User: A tyrosine sits on a strand in the middle of this site, with acidic loops nearby. The target is a PqqD family protein from the TACK group, and the binder is a nanobody.

Target: MESGEVPGPRWNEVYRKKGVEVGVDKGDFIIAVDEERAYALAPAVYYVWSMCDGETSIGKIVENIAQNIEEEIDINTLYNAVVDIIDKLVEVSLLEKVS

Starting nanobody: EVQLVESGGGLVQPGGSLRLSCAASGFTFSSHNMYWVRQAPGKGLEWVATIESDGSEKYYVDSVKGRFTISRDNAKKSLYLQMNSLRAEDTAVYYCAREVPLVDSPFGYIALIEYRGQGTLVTVSS

Structure prediction before any mutation:
């Protein structure tokens, strides 16, 4: 895959996860941000969060997800979904942008 | 203003029982899934139990299954935790929390777990 053919301009952005895992409730992952807030994340959202290690790009996350699902999905649709997930996680202080 | 006020904690011997209560106000209680979470001295937060908004489904962390029962009374805007066969490891401050969905889509679900009260201390000791 060539860099000039990526689904969008944020393909190479990198994020770092924040928060502490505090439990799993019927398949939702509970992450505490501070002493007053925690969030329940569905498995797909948790997977994106857990991969944000300060070195793994959005593009790598998208590629890993595409490799692990059994059905064909449009890579542009997946990229946009991952970007949306990341933006919400930044809004709730579970991610921060590195680069 | 959303308020969650926990009560019913205290000192109890191992094998004893306590019933915790949570009085909710400032929101439509019957529309929200509710949680009990706890924090042992010097430890991180731990999820204990969840009850769906209509009371139809209940979930527990493995360490309390068969000993704790979560329940709710939507008319009284109250959440409860019946704790039986208490053990030293159950010693903690217990908080009730409400679930507030933020994202609900085919690709992801994110909900806030909001615990605003002072909590209620449960001490299990000889």

How are mutants judged?

Model: Each is compared with the best design so far by how a model rates its interface, so structures and outcomes alike are computed, not measured. Numbering runs sequentially along each chain, without an antibody scheme.

User: Asn33 in CDR1 only grazes the target's Lys26. Would N33D be a predicted gain or loss for binding?

Model: Neither one, so it is not kept. Asp33 finds no steady contact, suggesting it is too peripheral to exploit the lysine's charge.

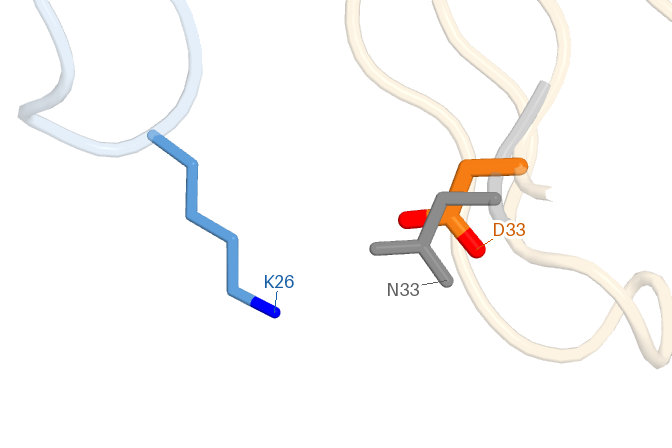
N33D beside target Lys26, with the old side chain gray, the new one orange and target residues blue. These views use one predicted model apiece and draw its polar contacts as dashes; the text follows the consensus of the predictions, so the two can differ.

User: N33T changes that same residue, and L102V shortens a CDR3 leucine resting on the target's Tyr39. How does the pair affect the modelled favourability of binding?

Model: It is essentially unaffected, and neither is kept. Thr33 has no stable partner, while Val102 just brushes target Tyr39 and Val92. Binder Tyr35 loses its hydrogen bond to target Asp25, apparently at little net cost.

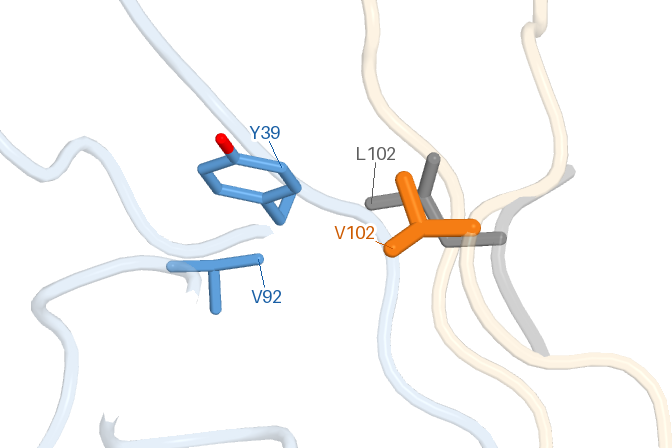
L102V with target Tyr39 and Val92.

User: Glu99 in CDR3 lies close to a like charge, the target's Asp28. What's the computed verdict on E99M?

Model: Unfavorable: weaker predicted binding. Met99 makes no lasting contact. Binder Tyr109 gains a hydrogen bond to target Asp28, but binder Tyr35 loses its bond to target Asp25. Removing an apparent repulsion does not help, and the contacts don't clearly say why.

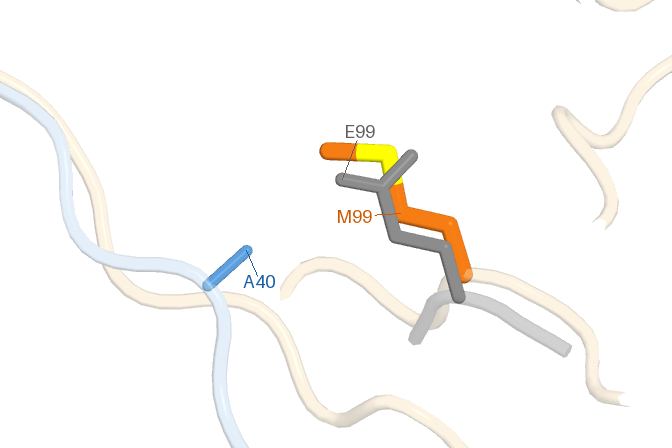
E99M with target Ala40.

User: L102P replaces the leucine on target Tyr39, and E114D shortens a CDR3 glutamate skimming target Glu36. Gain or loss?

Model: A predicted loss. Pro102 leaves the target, Asp114 stays marginal, and the binder's Tyr35 bond goes again, although binder Pro106 and Phe107 gain helix contacts. Proline may reshape the loop, but neither mutation can be blamed alone.

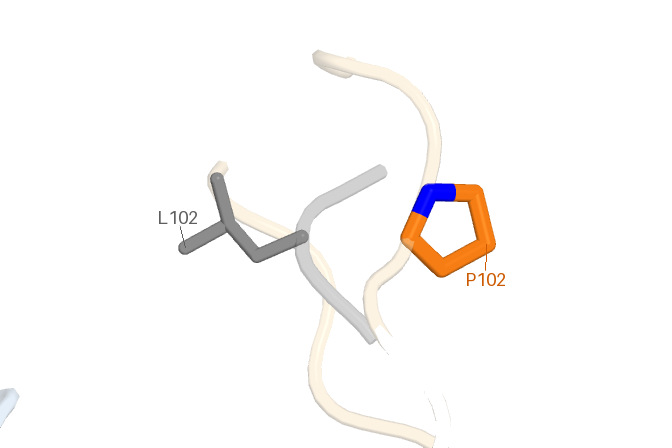
L102P, with the old binder laid onto the new pose and no target residue close enough to draw.

User: Tyr115 in CDR3 lies along target Glu35 through Ala38 and hydrogen-bonds to the target's Asp34 backbone. How does Y115K affect the favourability of binding?

Model: It goes up in the prediction, making this the best design so far. Lys115 forms a salt bridge with target Glu36 and a hydrogen bond to the backbone of target Glu35. Matching this acidic loop's charge seems to outweigh losses elsewhere, including the hydrogen bonds from binder Tyr35 and Trp47 to target Asp25 and Val22.

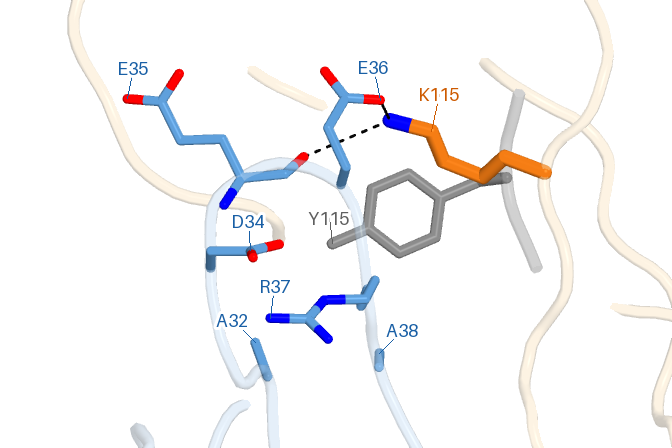
Y115K with the target's Asp34 through Ala38.

User: Ala111 in CDR3 pairs backbone to backbone with the target's Ala40. What's the verdict on A111N?

Model: Favorable: stronger predicted binding, so Asn111 is carried forward with Lys115. The backbone bond remains, and binder Tyr109 now settles against target Asp28 and Ala42, hydrogen-bonding to the aspartate. Since the asparagine adds no contact itself, any benefit may come indirectly through loop shape.

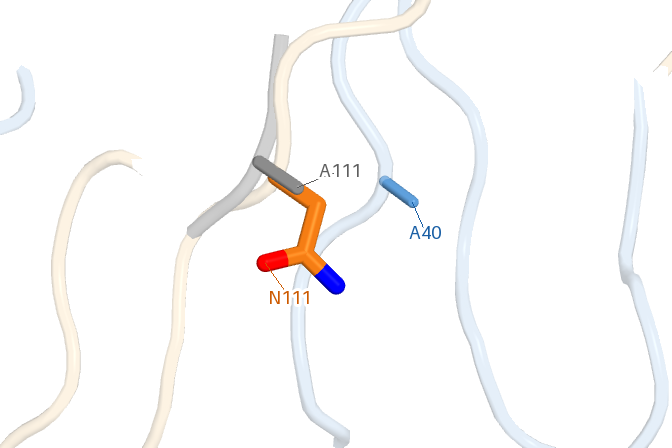
A111N with target Ala40.

User: K115Y puts tyrosine back in place of the lysine bridging to target Glu36. Would that be a gain or a loss?

Model: A loss, as modelled. Tyr115 spreads over target Glu35 through Ala38 and hydrogen-bonds to the backbone there, but the salt bridge disappears, as does the contact of binder Gln39 with target Glu35. Charge pairing appears to matter more here than broad contact.

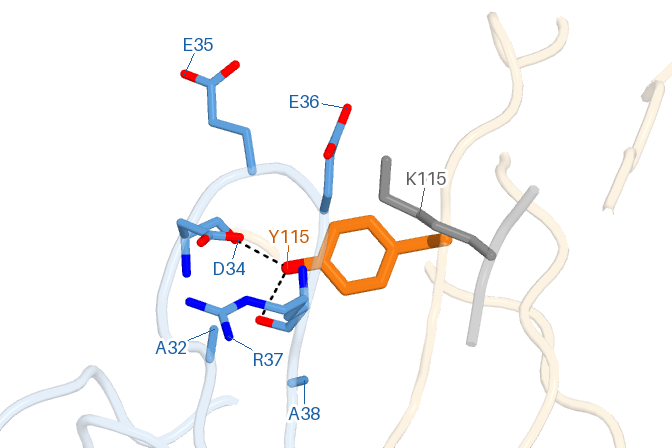
K115Y with the target's Asp34 through Ala38.

User: Suppose K115Y comes with E57K, at a CDR2 glutamate that scarcely reaches target Lys26. What happens to the favourability of binding?

Model: It is predicted to go down. Lys57 has no steady partner, and Tyr115 again trades the salt bridge for packing and backbone bonds. That trade could account for the drop by itself, so little can be concluded about E57K.

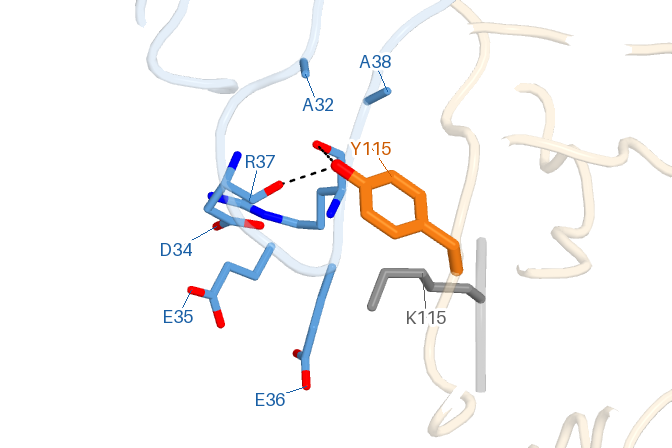
K115Y in the double mutant, with the target's Asp34 through Ala38.

User: Binder Asn111 holds the backbone bond to target Ala40. What's the verdict on N111R?

Model: Indifferent: no real change in predicted binding, so Asn111 stays. Arg111 keeps that bond and adds nothing. A long, flexible polar side chain seems to be tolerated.

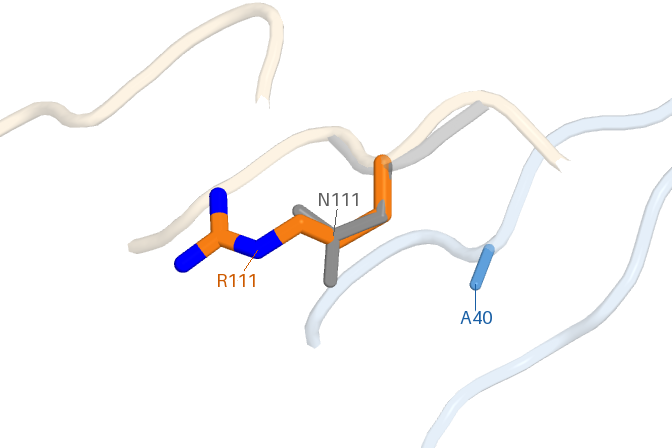
N111R with target Ala40.

User: Val103 in CDR3 leans on target Lys88, and binder Lys115 pairs with target Glu36. Is V103D with K115N a gain or a loss?

Model: A large predicted loss. Asp103 forms a salt bridge with target Lys88 but also approaches target Asp84, while Asn115 hardly reaches its acidic neighbour. Both the new repulsion and the lost bridge may contribute, and this mutant cannot separate them.

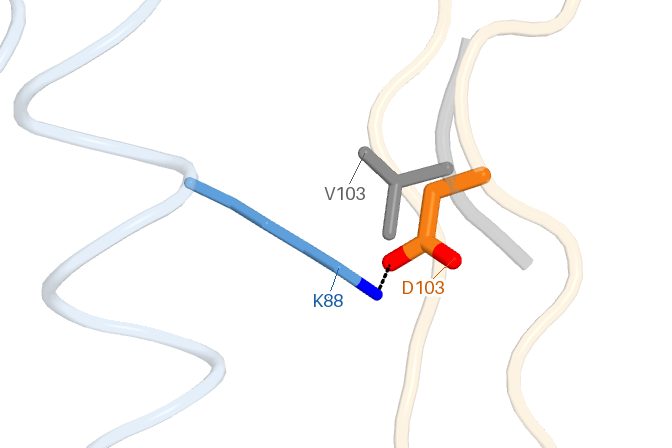
V103D with target Lys88.

User: In CDR3, Leu112 rests on target Tyr39, while Ile113 touches target Ile30, Ala38 and Tyr39 and pairs with the Ala38 backbone. How do L112D and I113V together affect favourability?

Model: It goes up in the model, and both enter the best design so far. Asp112 still lies against target Tyr39, and Val113 keeps the backbone bond and its packing except on Ile30. The binder's framework residues Gln39 and Leu45 gain a hydrogen bond and packing, respectively, with target Glu35. The nanobody may seat better, though neither mutation can take sole credit.

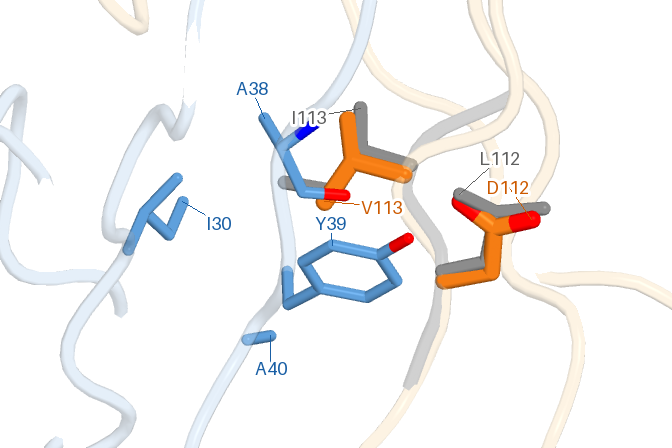
L112D and I113V with target Ile30, Ala38, Tyr39 and Ala40.

User: Binder Val113 now sits against target Ala38 and Tyr39. What's the verdict on V113W?

Model: Strongly unfavorable: much weaker predicted binding. The model cannot place this mutant reliably, so there are no contacts to interpret. Tryptophan is plausibly too big for a space that accepts valine or isoleucine.

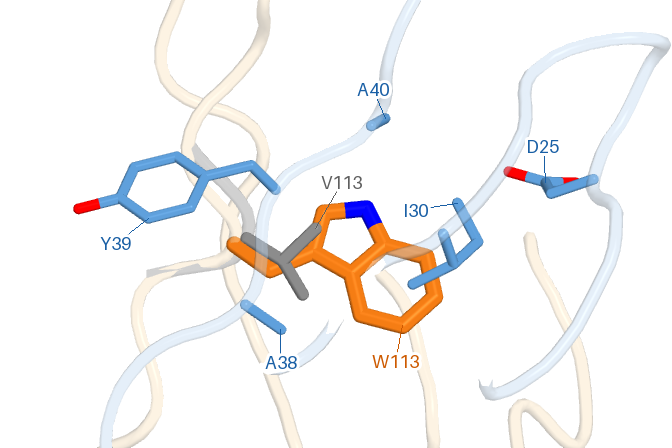
V113W with target Asp25, Ile30 and Ala38 through Ala40.

User: Tyr109 in CDR3 hydrogen-bonds to target Asp28 and pairs with the backbone of target Ala42, packing against both. Is Y109R a gain or a loss?

Model: Neither one in the prediction, so tyrosine stays. Arg109 keeps the Ala42 contacts and makes a salt bridge with Asp28. Elsewhere, binder Glu52 gains a bridge to target Lys26, while binder Ile110 leaves target Lys88. The exchanges seem to balance.

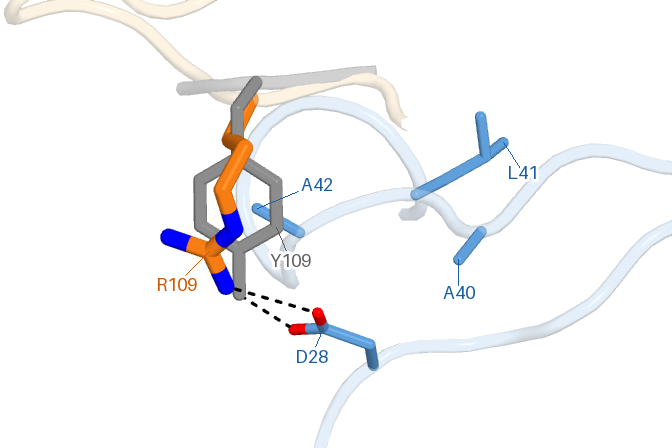
Y109R with target Asp28 and Ala40 through Ala42.

User: Tyr59 in CDR2 lies against target Lys26 and hydrogen-bonds to it. How does Y59W affect the favourability of binding?

Model: It is computed to be about the same, and the mutation is not kept. Trp59 retains the packing without the hydrogen bond, and binder Glu99 gains a salt bridge to that lysine, which may compensate.

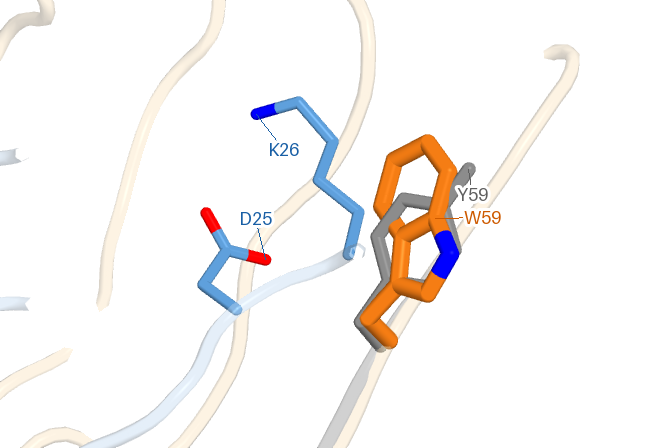
Y59W with target Asp25 and Lys26.

User: What's the verdict on N111W, at the asparagine paired with the backbone of target Ala40?

Model: Unfavorable: far weaker expected binding. The backbone bond survives and binder Val113 even gains contact with Ala40, so the contacts don't explain it. Since arginine is tolerated, the trouble may be the rigid, bulky ring more than length.

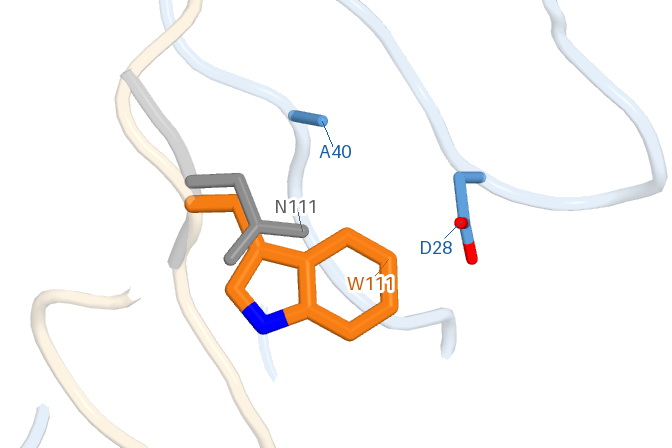
N111W with target Asp28 and Ala40.

User: Gly108 in CDR3 lightly touches target Ala42 and Val45. Would G108D be a gain or a loss?

Model: A large loss in predicted binding. Asp108 presses on target Ile85 near the like-charged Asp84, and binder Phe107 loses contact with target Ala81. A carboxylate probably suits neither the nonpolar surface nor its acidic neighbour, and the loop may also need glycine's flexibility.

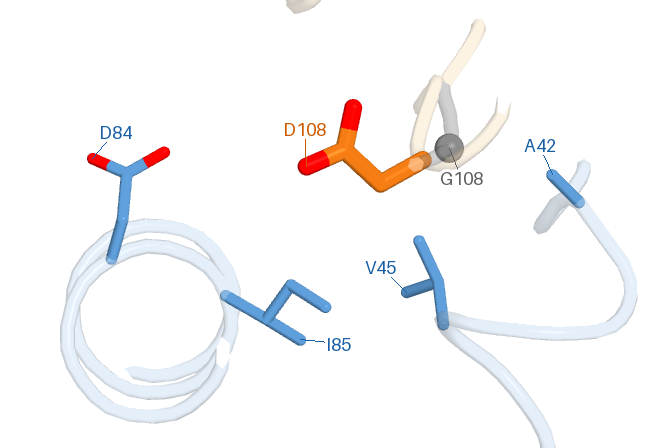
G108D with target Ala42, Val45, Asp84 and Ile85.

User: Y109D replaces the tyrosine that engages target Asp28 and Ala42. How is favourability affected?

Model: It goes down in the model. Asp109 keeps the backbone bond to Ala42 but loses the packing and the hydrogen bond to Asp28. Tyrosine and arginine can both reach that aspartate and donate a hydrogen bond, which likely explains why a short, acidic side chain fares worse.

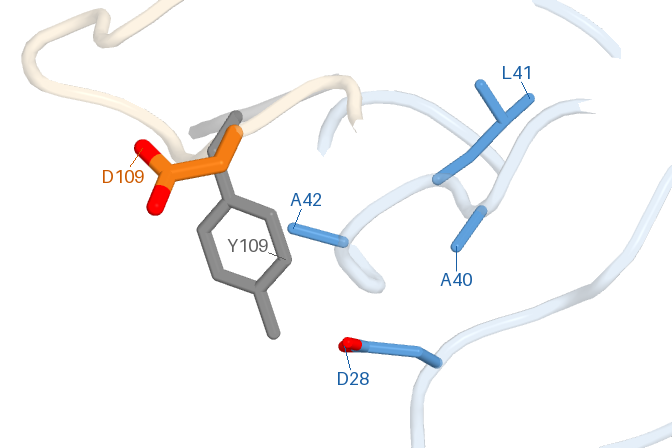
Y109D with target Asp28 and Ala40 through Ala42.

User: Which design is best overall?

Model: The one carrying A111N, L112D, I113V and Y115K. It is predicted to bind far better than the start, with a confidently modelled interface.

Its sequence: EVQLVESGGGLVQPGGSLRLSCAASGFTFSSHNMYWVRQAPGKGLEWVATIESDGSEKYYVDSVKGRFTISRDNAKKSLYLQMNSLRAEDTAVYYCAREVPLVDSPFGYINDVEKRGQGTLVTVSS

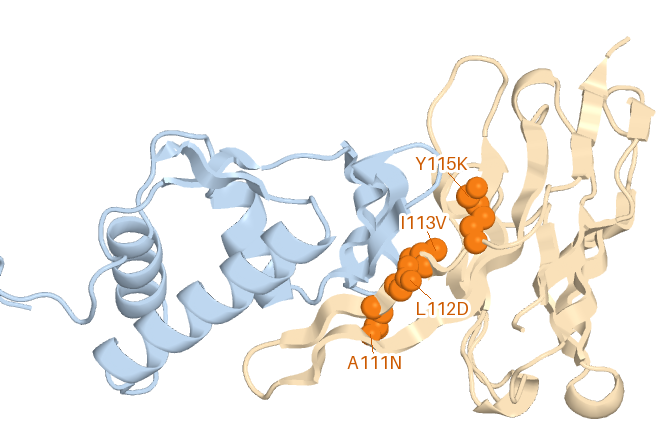
The whole final complex, with the target pale blue, the binder pale orange and side chains that differ from the start as orange spheres.

User: What does this target want from a binder?

Model: The predictions favor a CDR3 that runs alongside the target's Tyr39 strand, with binder positions 109, 111 and 113 bonding backbone to backbone with target Ala42, Ala40 and Ala38. Along that stretch they favor tyrosine or arginine at 109 to reach target Asp28, polar asparagine or arginine at 111, and compact valine at 113, tested together with aspartate at 112. At 115 they favor lysine facing target Glu36.

Around this core, binder Phe107 and Ile110 cover nonpolar helix surfaces, Leu102 rests on target Tyr39, and binder Trp47, Thr50 and Tyr59 hold the target's Val22 to Lys26 stretch. Most of these are never varied, so their importance is inferred from the modelled structure.

The predictions argue against tryptophan at binder positions 111 or 113, aspartate at 108 or 109, methionine in place of Glu99, and giving up the salt bridge at 115.